A tryptophan at the end of a helix offered the largest ring in this site, on a PASTA domain-containing protein from Cellulomonas. A 69-residue minibinder was varied against it, each design being compared with the template, meaning the best one so far. All structures and effects here came from computer prediction, and none was confirmed by experiment.

Target sequence: MTMHGRTMLLSLVVLVGGVGVARPELAELPLRVAAPAYDAVTQSSVRNLAMALRSYGLDAGSVDGVTVEELAGWGWVPQDTTAVTIWVGGEEFRVVAQDVRPGASAFEYTTVGTDGGPGQLGLSAARVEDPLPGVTIRPLTGS

Starting binder: ERYDRRKLRKLIDIYEDLFPDEDDDEADEILDFAERTGDKEELIDYLEYLFEKTGSPLAFAMLRVAKRQ

The two are predicted to dock like this:
Amino acid sequence: MTMHGRTMLLSLVVLVGGVGVARPELAELPLRVAAPAYDAVTQSSVRNLAMALRSYGLDAGSVDGVTVEELAGWGWVPQDTTAVTIWVGGEEFRVVAQDVRPGASAFEYTTVGTDGGPGQLGLSAARVEDPLPGVTIRPLTGS
Amino acid sequence: ERYDRRKLRKLIDIYEDLFPDEDDDEADEILDFAERTGDKEELIDYLEYLFEKTGSPLAFAMLRVAKRQ
């Protein structure tokens, strides 16, 4: 039973094209039709990133100083089509991620204010127009 | 060869929070094995087997934590 949920998350990648499950003729479809697939991939990536950050922090005692290479070692691989910002401070972090293609939404995961408990994942108001892809890691600063 | 089962439980809590549609049979089986064995190297061998068979991200994270202790 546990395998079906994991397989379902991986299957959401099929519409983007890049791993070998492709519908290249979908170029006839409006970009709006493809945006839900981008958003599903972004949400999955945020969940994996949060898992990696939490695991890293549990192991190291802090997420300060974490690098993208270290996060990859914990199971998170950044995608070339996403703009990701990570704020770190002690054991707490906040992530905002967004596919750079048209119509995509931004998603946020934060542990700030949770006392090290479950974080909160959802749509982010921090969406920007025409973001540049890449990963930025910054310190959490005050409010 | 002791290991910190509290970290294993925390990883399960993290995983279940992030992936709520997953059932907990895998997590229960891992904890059950860990309580029976008490040995870090046996736990590592079990987690390697489980990851090889299933590709489980929970097994992967636990394996990495166990090897770094």

In the starting model, the binder's first helix lay along the target helix bearing R47, M51, R54, S55 and L58. Its fourth helix covered the target's W74 and formed a salt bridge to the target's D59. Every substitution below was made in the binder.

Note on E to R at position 35: predicted binding stayed about level. This second-helix position had no lasting contact with the target under either charge, which probably explained the indifference. The template was unchanged.

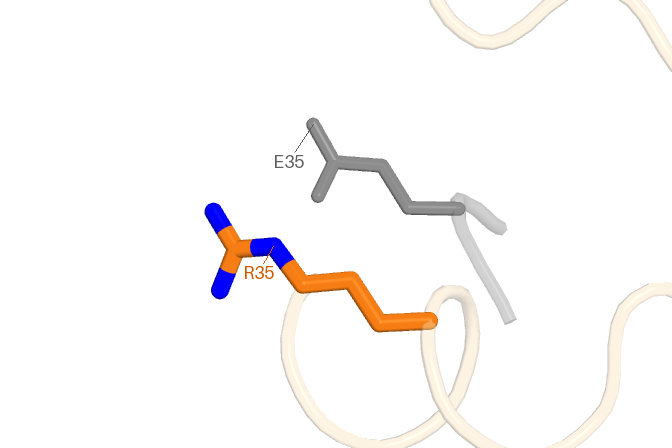
E to R at position 35, with no target residue near enough to draw; close-ups show the old side chain in gray, the new in orange and target residues in blue. Here and below, any dashes link polar atoms that lie close in one sampled model; the description keeps to bonds found in a majority of the models.

According to the prediction, L to V at position 11 with S to D at position 56 made the binder worse at holding the target. In the first helix, leucine had rested against the target's S55 and L58, whereas the shorter valine only grazed M51 and L58. Loop position 56 stayed clear of the target. Lost reach was a plausible cause, though the pair was not separated here, and both were dropped.

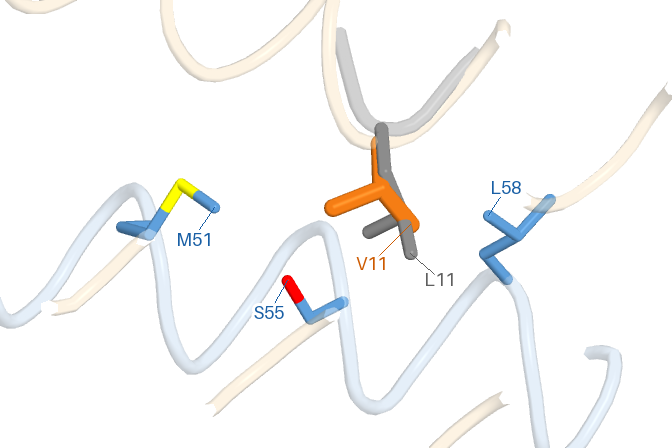
L to V at position 11, with the target's M51, S55 and L58.

If the binder took on E to I at position 22, its engagement was likely to be impaired. Neither side chain at this loop position held a steady contact, yet the binder shifted on the target. The contacts did not explain the loss, and glutamate stayed.

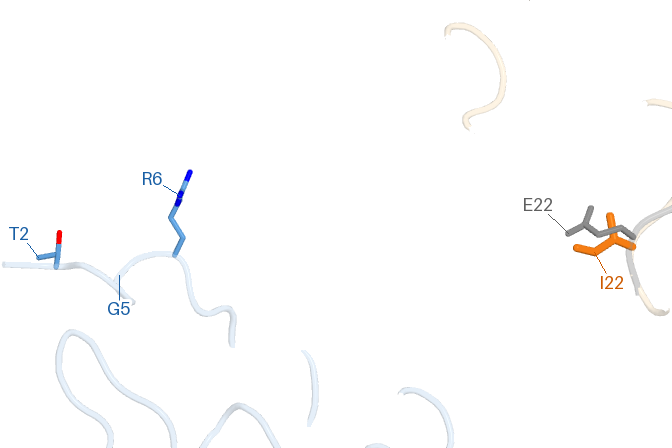
E to I at position 22, with the target's T2, G5 and R6.

Note on F to N at position 19: computed binding went down. The phenylalanine, in the loop after the first helix, had lain against the target's R47, which asparagine hardly reached. The pose moved, and the binder's L18 came against R47. A broad ring probably suited the long arginine side chain better than a small amide did, and the template stood.

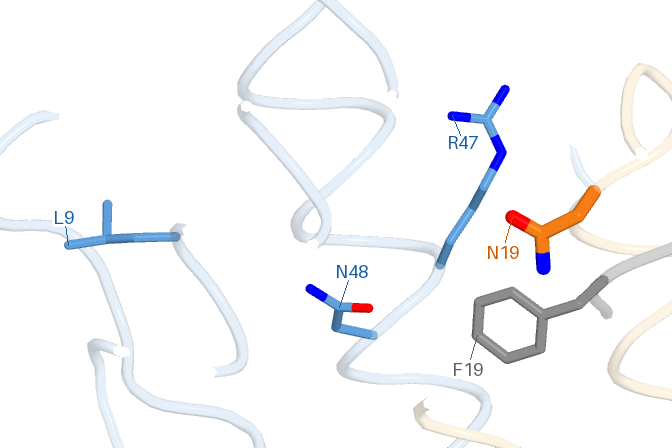
F to N at position 19, with the target's L9, R47 and N48.

According to the prediction, V to L at position 65 improved the binder's hold. Valine in the fourth helix had touched only the target's W74, while leucine reached D59 as well. Elsewhere, the binder's L11 met the target's M51 and its F60 met G75. The extra carbon seemed to fill space beside the tryptophan, and this design became the template.

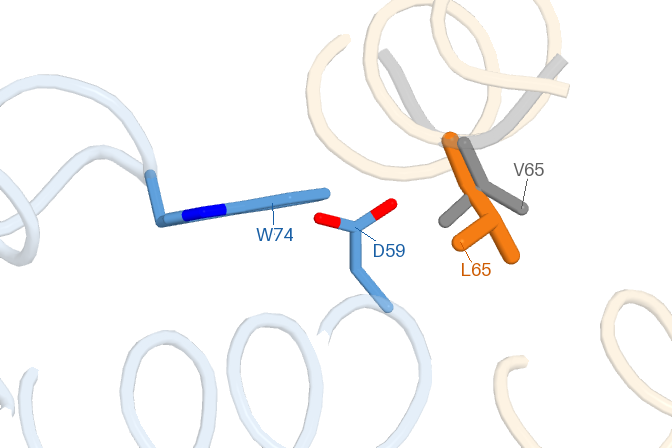
V to L at position 65, with the target's D59 and W74.

With F to Y at position 19 and P to H at position 57, engagement was expected to be enhanced. Tyrosine kept the ring against the target's R47, added M51, and hydrogen-bonded to N48 and to the backbone of R47 and N48. At position 57 in the fourth helix, proline had only brushed M51. Histidine lay against the target's N48, M51 and G75 and hydrogen-bonded to the W74 backbone. Both substitutions supplied polar partners, so neither could take sole credit, and both were carried forward.

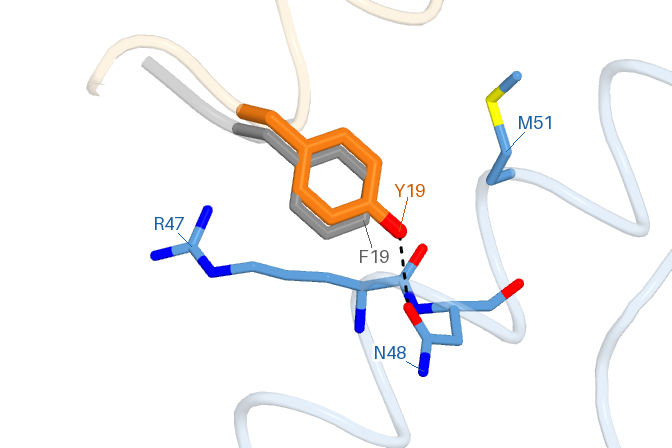
F to Y at position 19, with the target's R47, N48 and M51.

Note on F to N at position 60 with L to F at position 65: modelled binding fell sharply. The ring at 60 had covered the target's G73, W74 and G75, but asparagine made only faint contact with the last two. Phenylalanine at 65 kept D59 and W74 and added L58. The binder's H57 lost its hydrogen bond and its contacts with M51 and G75. Uncovering the tryptophan or crowding it could each have been responsible, and neither substitution was kept.

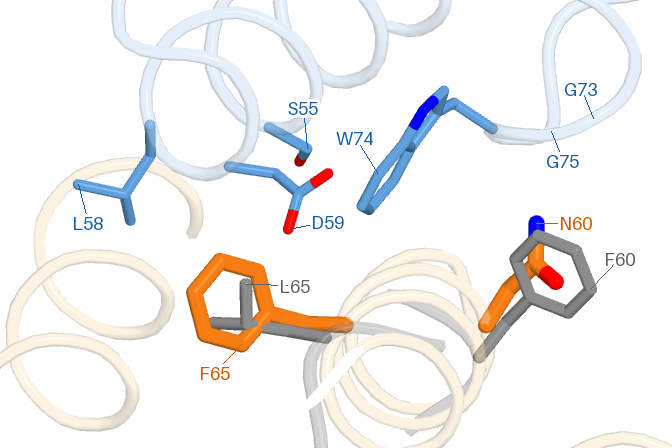
L to F at position 65 and F to N at position 60, with the target's S55, L58, D59, G73, W74 and G75.

According to the prediction, K to F at position 7 with R to V at position 68 left the binder far worse at holding the target. Lysine had leaned on the target's L58, and arginine had lain against W74 while forming the salt bridge to D59. The new design could not be placed reliably, so its contacts were unknown. Valine could not supply that charge pairing, but the blame could not be divided. The pair was discarded.

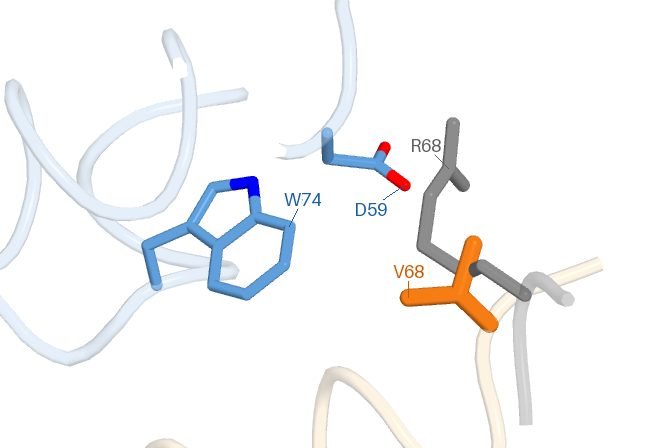
R to V at position 68, with the target's D59 and W74.

If the binder took on L to V at position 11 alone, its engagement was likely to be severely impaired. Leucine now spanned the target's M51, S55 and L58, while valine just skimmed M51 and L58. Backbone hydrogen bonds from the binder's Y19 to N48 and from its H57 to W74 also vanished. Leucine's length apparently helped seat the wider interface, and it was retained.

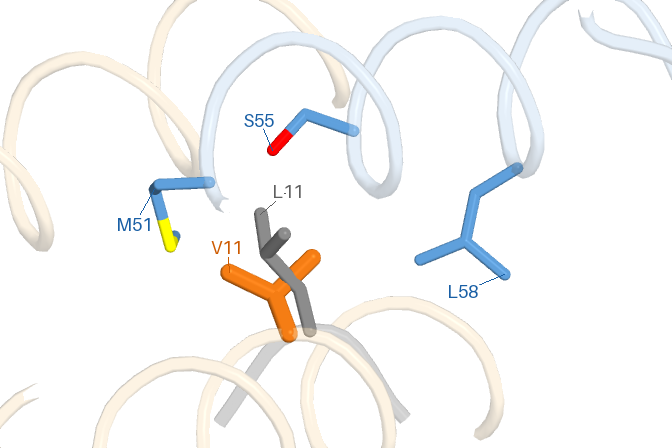
L to V at position 11, with the target's M51, S55 and L58.

Note on R to K at position 64: predicted binding held steady. Both fourth-helix side chains lay against the target's G73 and W74 and hydrogen-bonded to the G73 backbone. A long chain ending in a positively charged donor seemed sufficient. Arginine remained in the template.

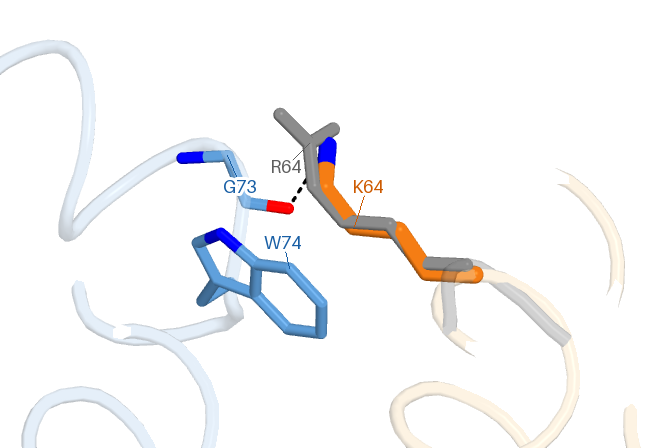
R to K at position 64, with the target's G73 and W74.

According to the prediction, L to I at position 18 made the binder no better or worse. At the end of the first helix, isoleucine preserved the backbone hydrogen bond to the target's R47 and the contacts with A50, M51 and Y109, and also leaned on R47. This largely nonpolar patch appeared to accept either isomer, and leucine stayed.

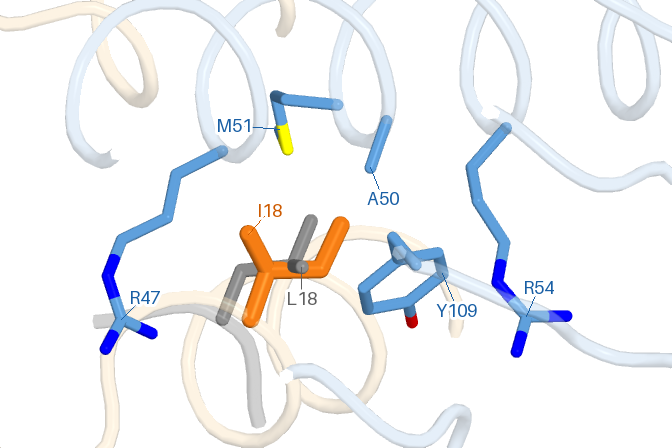
L to I at position 18, with the target's R47, A50, M51, R54 and Y109.

With H to R at position 57, engagement was expected to strengthen. Histidine had bonded to the backbone of the target's W74. Arginine instead hydrogen-bonded to N48 and the G75 backbone, though close contact with M51 and G75 lapsed, as did that between the binder's F60 and G75. Its long reach and multiple donors probably helped it link the target's helix and loop. This became the template.

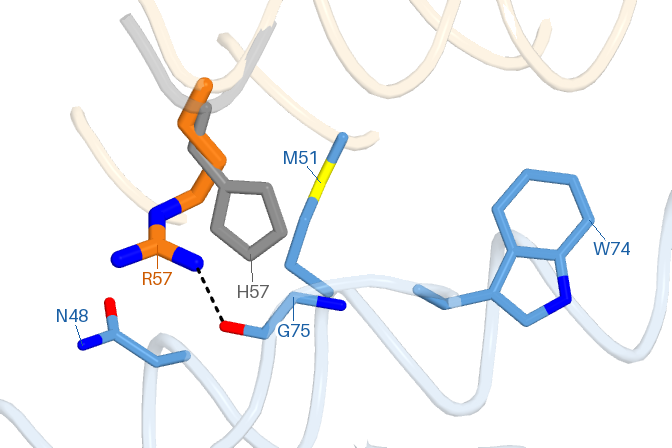
H to R at position 57, with the target's N48, M51, W74 and G75.

Note on Y to D at position 19: computed binding declined. Aspartate kept contact with the target's M51 but gave up R47 and the hydrogen bond to N48, and the binder's R57 lost its bond to G75. A new salt bridge from the binder's D17 to the target's R54 did not compensate. As with asparagine, the missing ring was the likely problem, and tyrosine was kept.

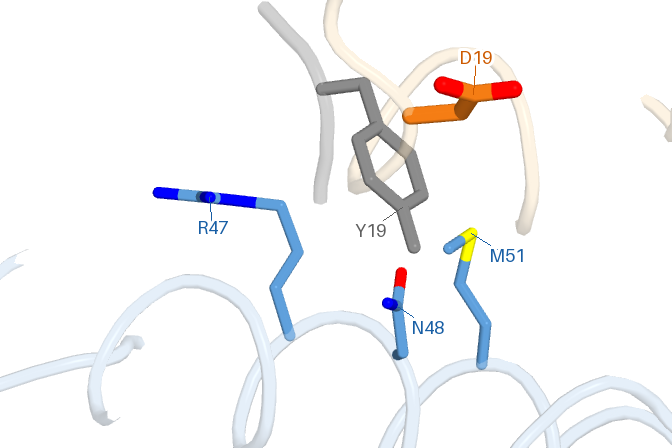
Y to D at position 19, with the target's R47, N48 and M51.

According to the prediction, I to V at position 30 left the binder's hold much as it was. Neither residue at this second-helix position made steady contact with the target, so one carbon fewer seemed to matter little. The template did not change.

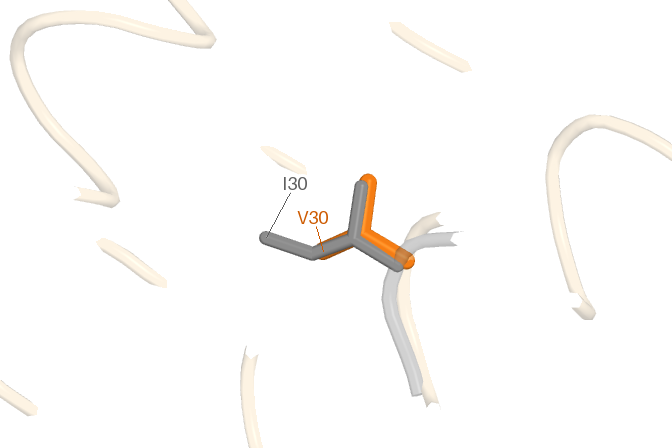
I to V at position 30, with the old binder overlaid on the new pose and no target residue near enough to draw.

If the binder took on L to Y at position 18, its engagement was likely to be greatly weakened. Tyrosine kept leucine's contacts, added the target's R47 and R54, and hydrogen-bonded to R54 and Y109, while the binder's R57 drew back from N48. The added contacts did not account for the loss. Since isoleucine had been tolerated, the ring may have been too bulky or its hydroxyl costly to bury. Leucine remained.

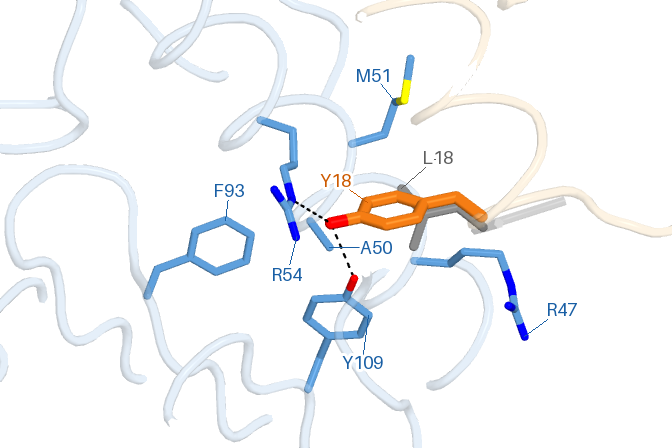
L to Y at position 18, with the target's R47, A50, M51, R54, F93 and Y109.

Note on Y to R at position 49 with M to A at position 62: predicted binding went up. These positions, in the third and fourth helices, had no steady target contact before or after, although the binder's L18 came against the target's R47. An adjustment within the binder's fold was possible, but the contacts gave no clear reason. Both substitutions entered the template.

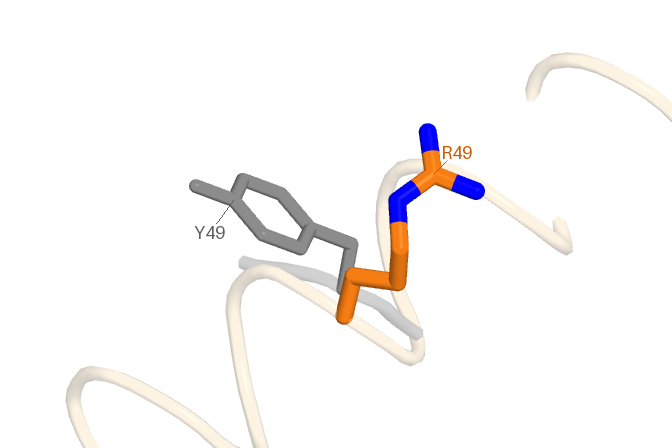
Y to R at position 49, with no target residue near enough to draw.

According to the prediction, Y to I at position 19 with R to N at position 68 made the hold far worse. Isoleucine kept only the target's M51, losing R47 and N48. Asparagine hydrogen-bonded to D59 but surrendered the salt bridge and the W74 contact. The binder's L11 also came away from the target's M51 and L58. Either substitution could have done the damage, and neither was adopted.

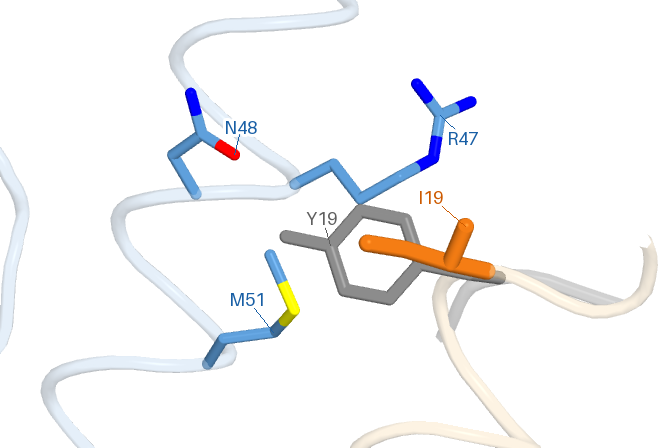
Y to I at position 19, with the target's R47, N48 and M51.

The best design overall carried Y19, R49, R57, A62 and L65. It had a confidently modelled interface and was predicted to bind far better than the start.

Final binder: ERYDRRKLRKLIDIYEDLYPDEDDDEADEILDFAERTGDKEELIDYLERLFEKTGSRLAFAALRLAKRQ

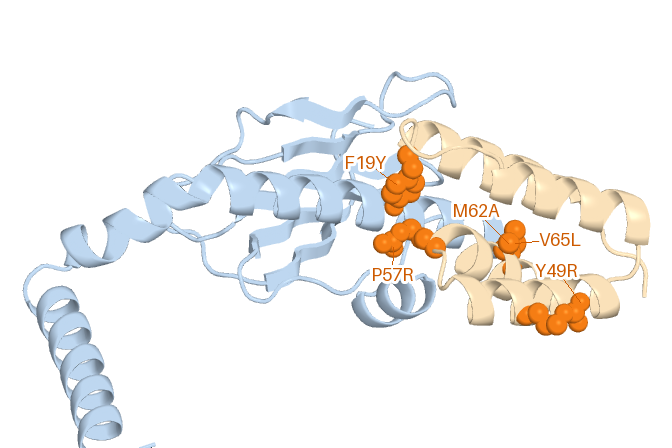
The final complex, with the target in pale blue, the binder in pale orange and side chains that differ from the start as orange spheres.

Along the target's M51 helix, the predictions favored leucine at binder position 11, leucine or isoleucine at 18, and an aromatic ring at 19, where tyrosine also bonded to the target's N48. They favored arginine at 57 to link the target's N48 and G75. Around the target's W74, they favored leucine at 65 and accepted arginine or lysine at 64. The binder's F60 and its R68, paired with the target's D59, looked worth keeping, although each was replaced only alongside another substitution. The predictions argued against valine at 11, tyrosine at 18, small polar residues at 19 and isoleucine at 22, and against assuming that more contacts meant a better design.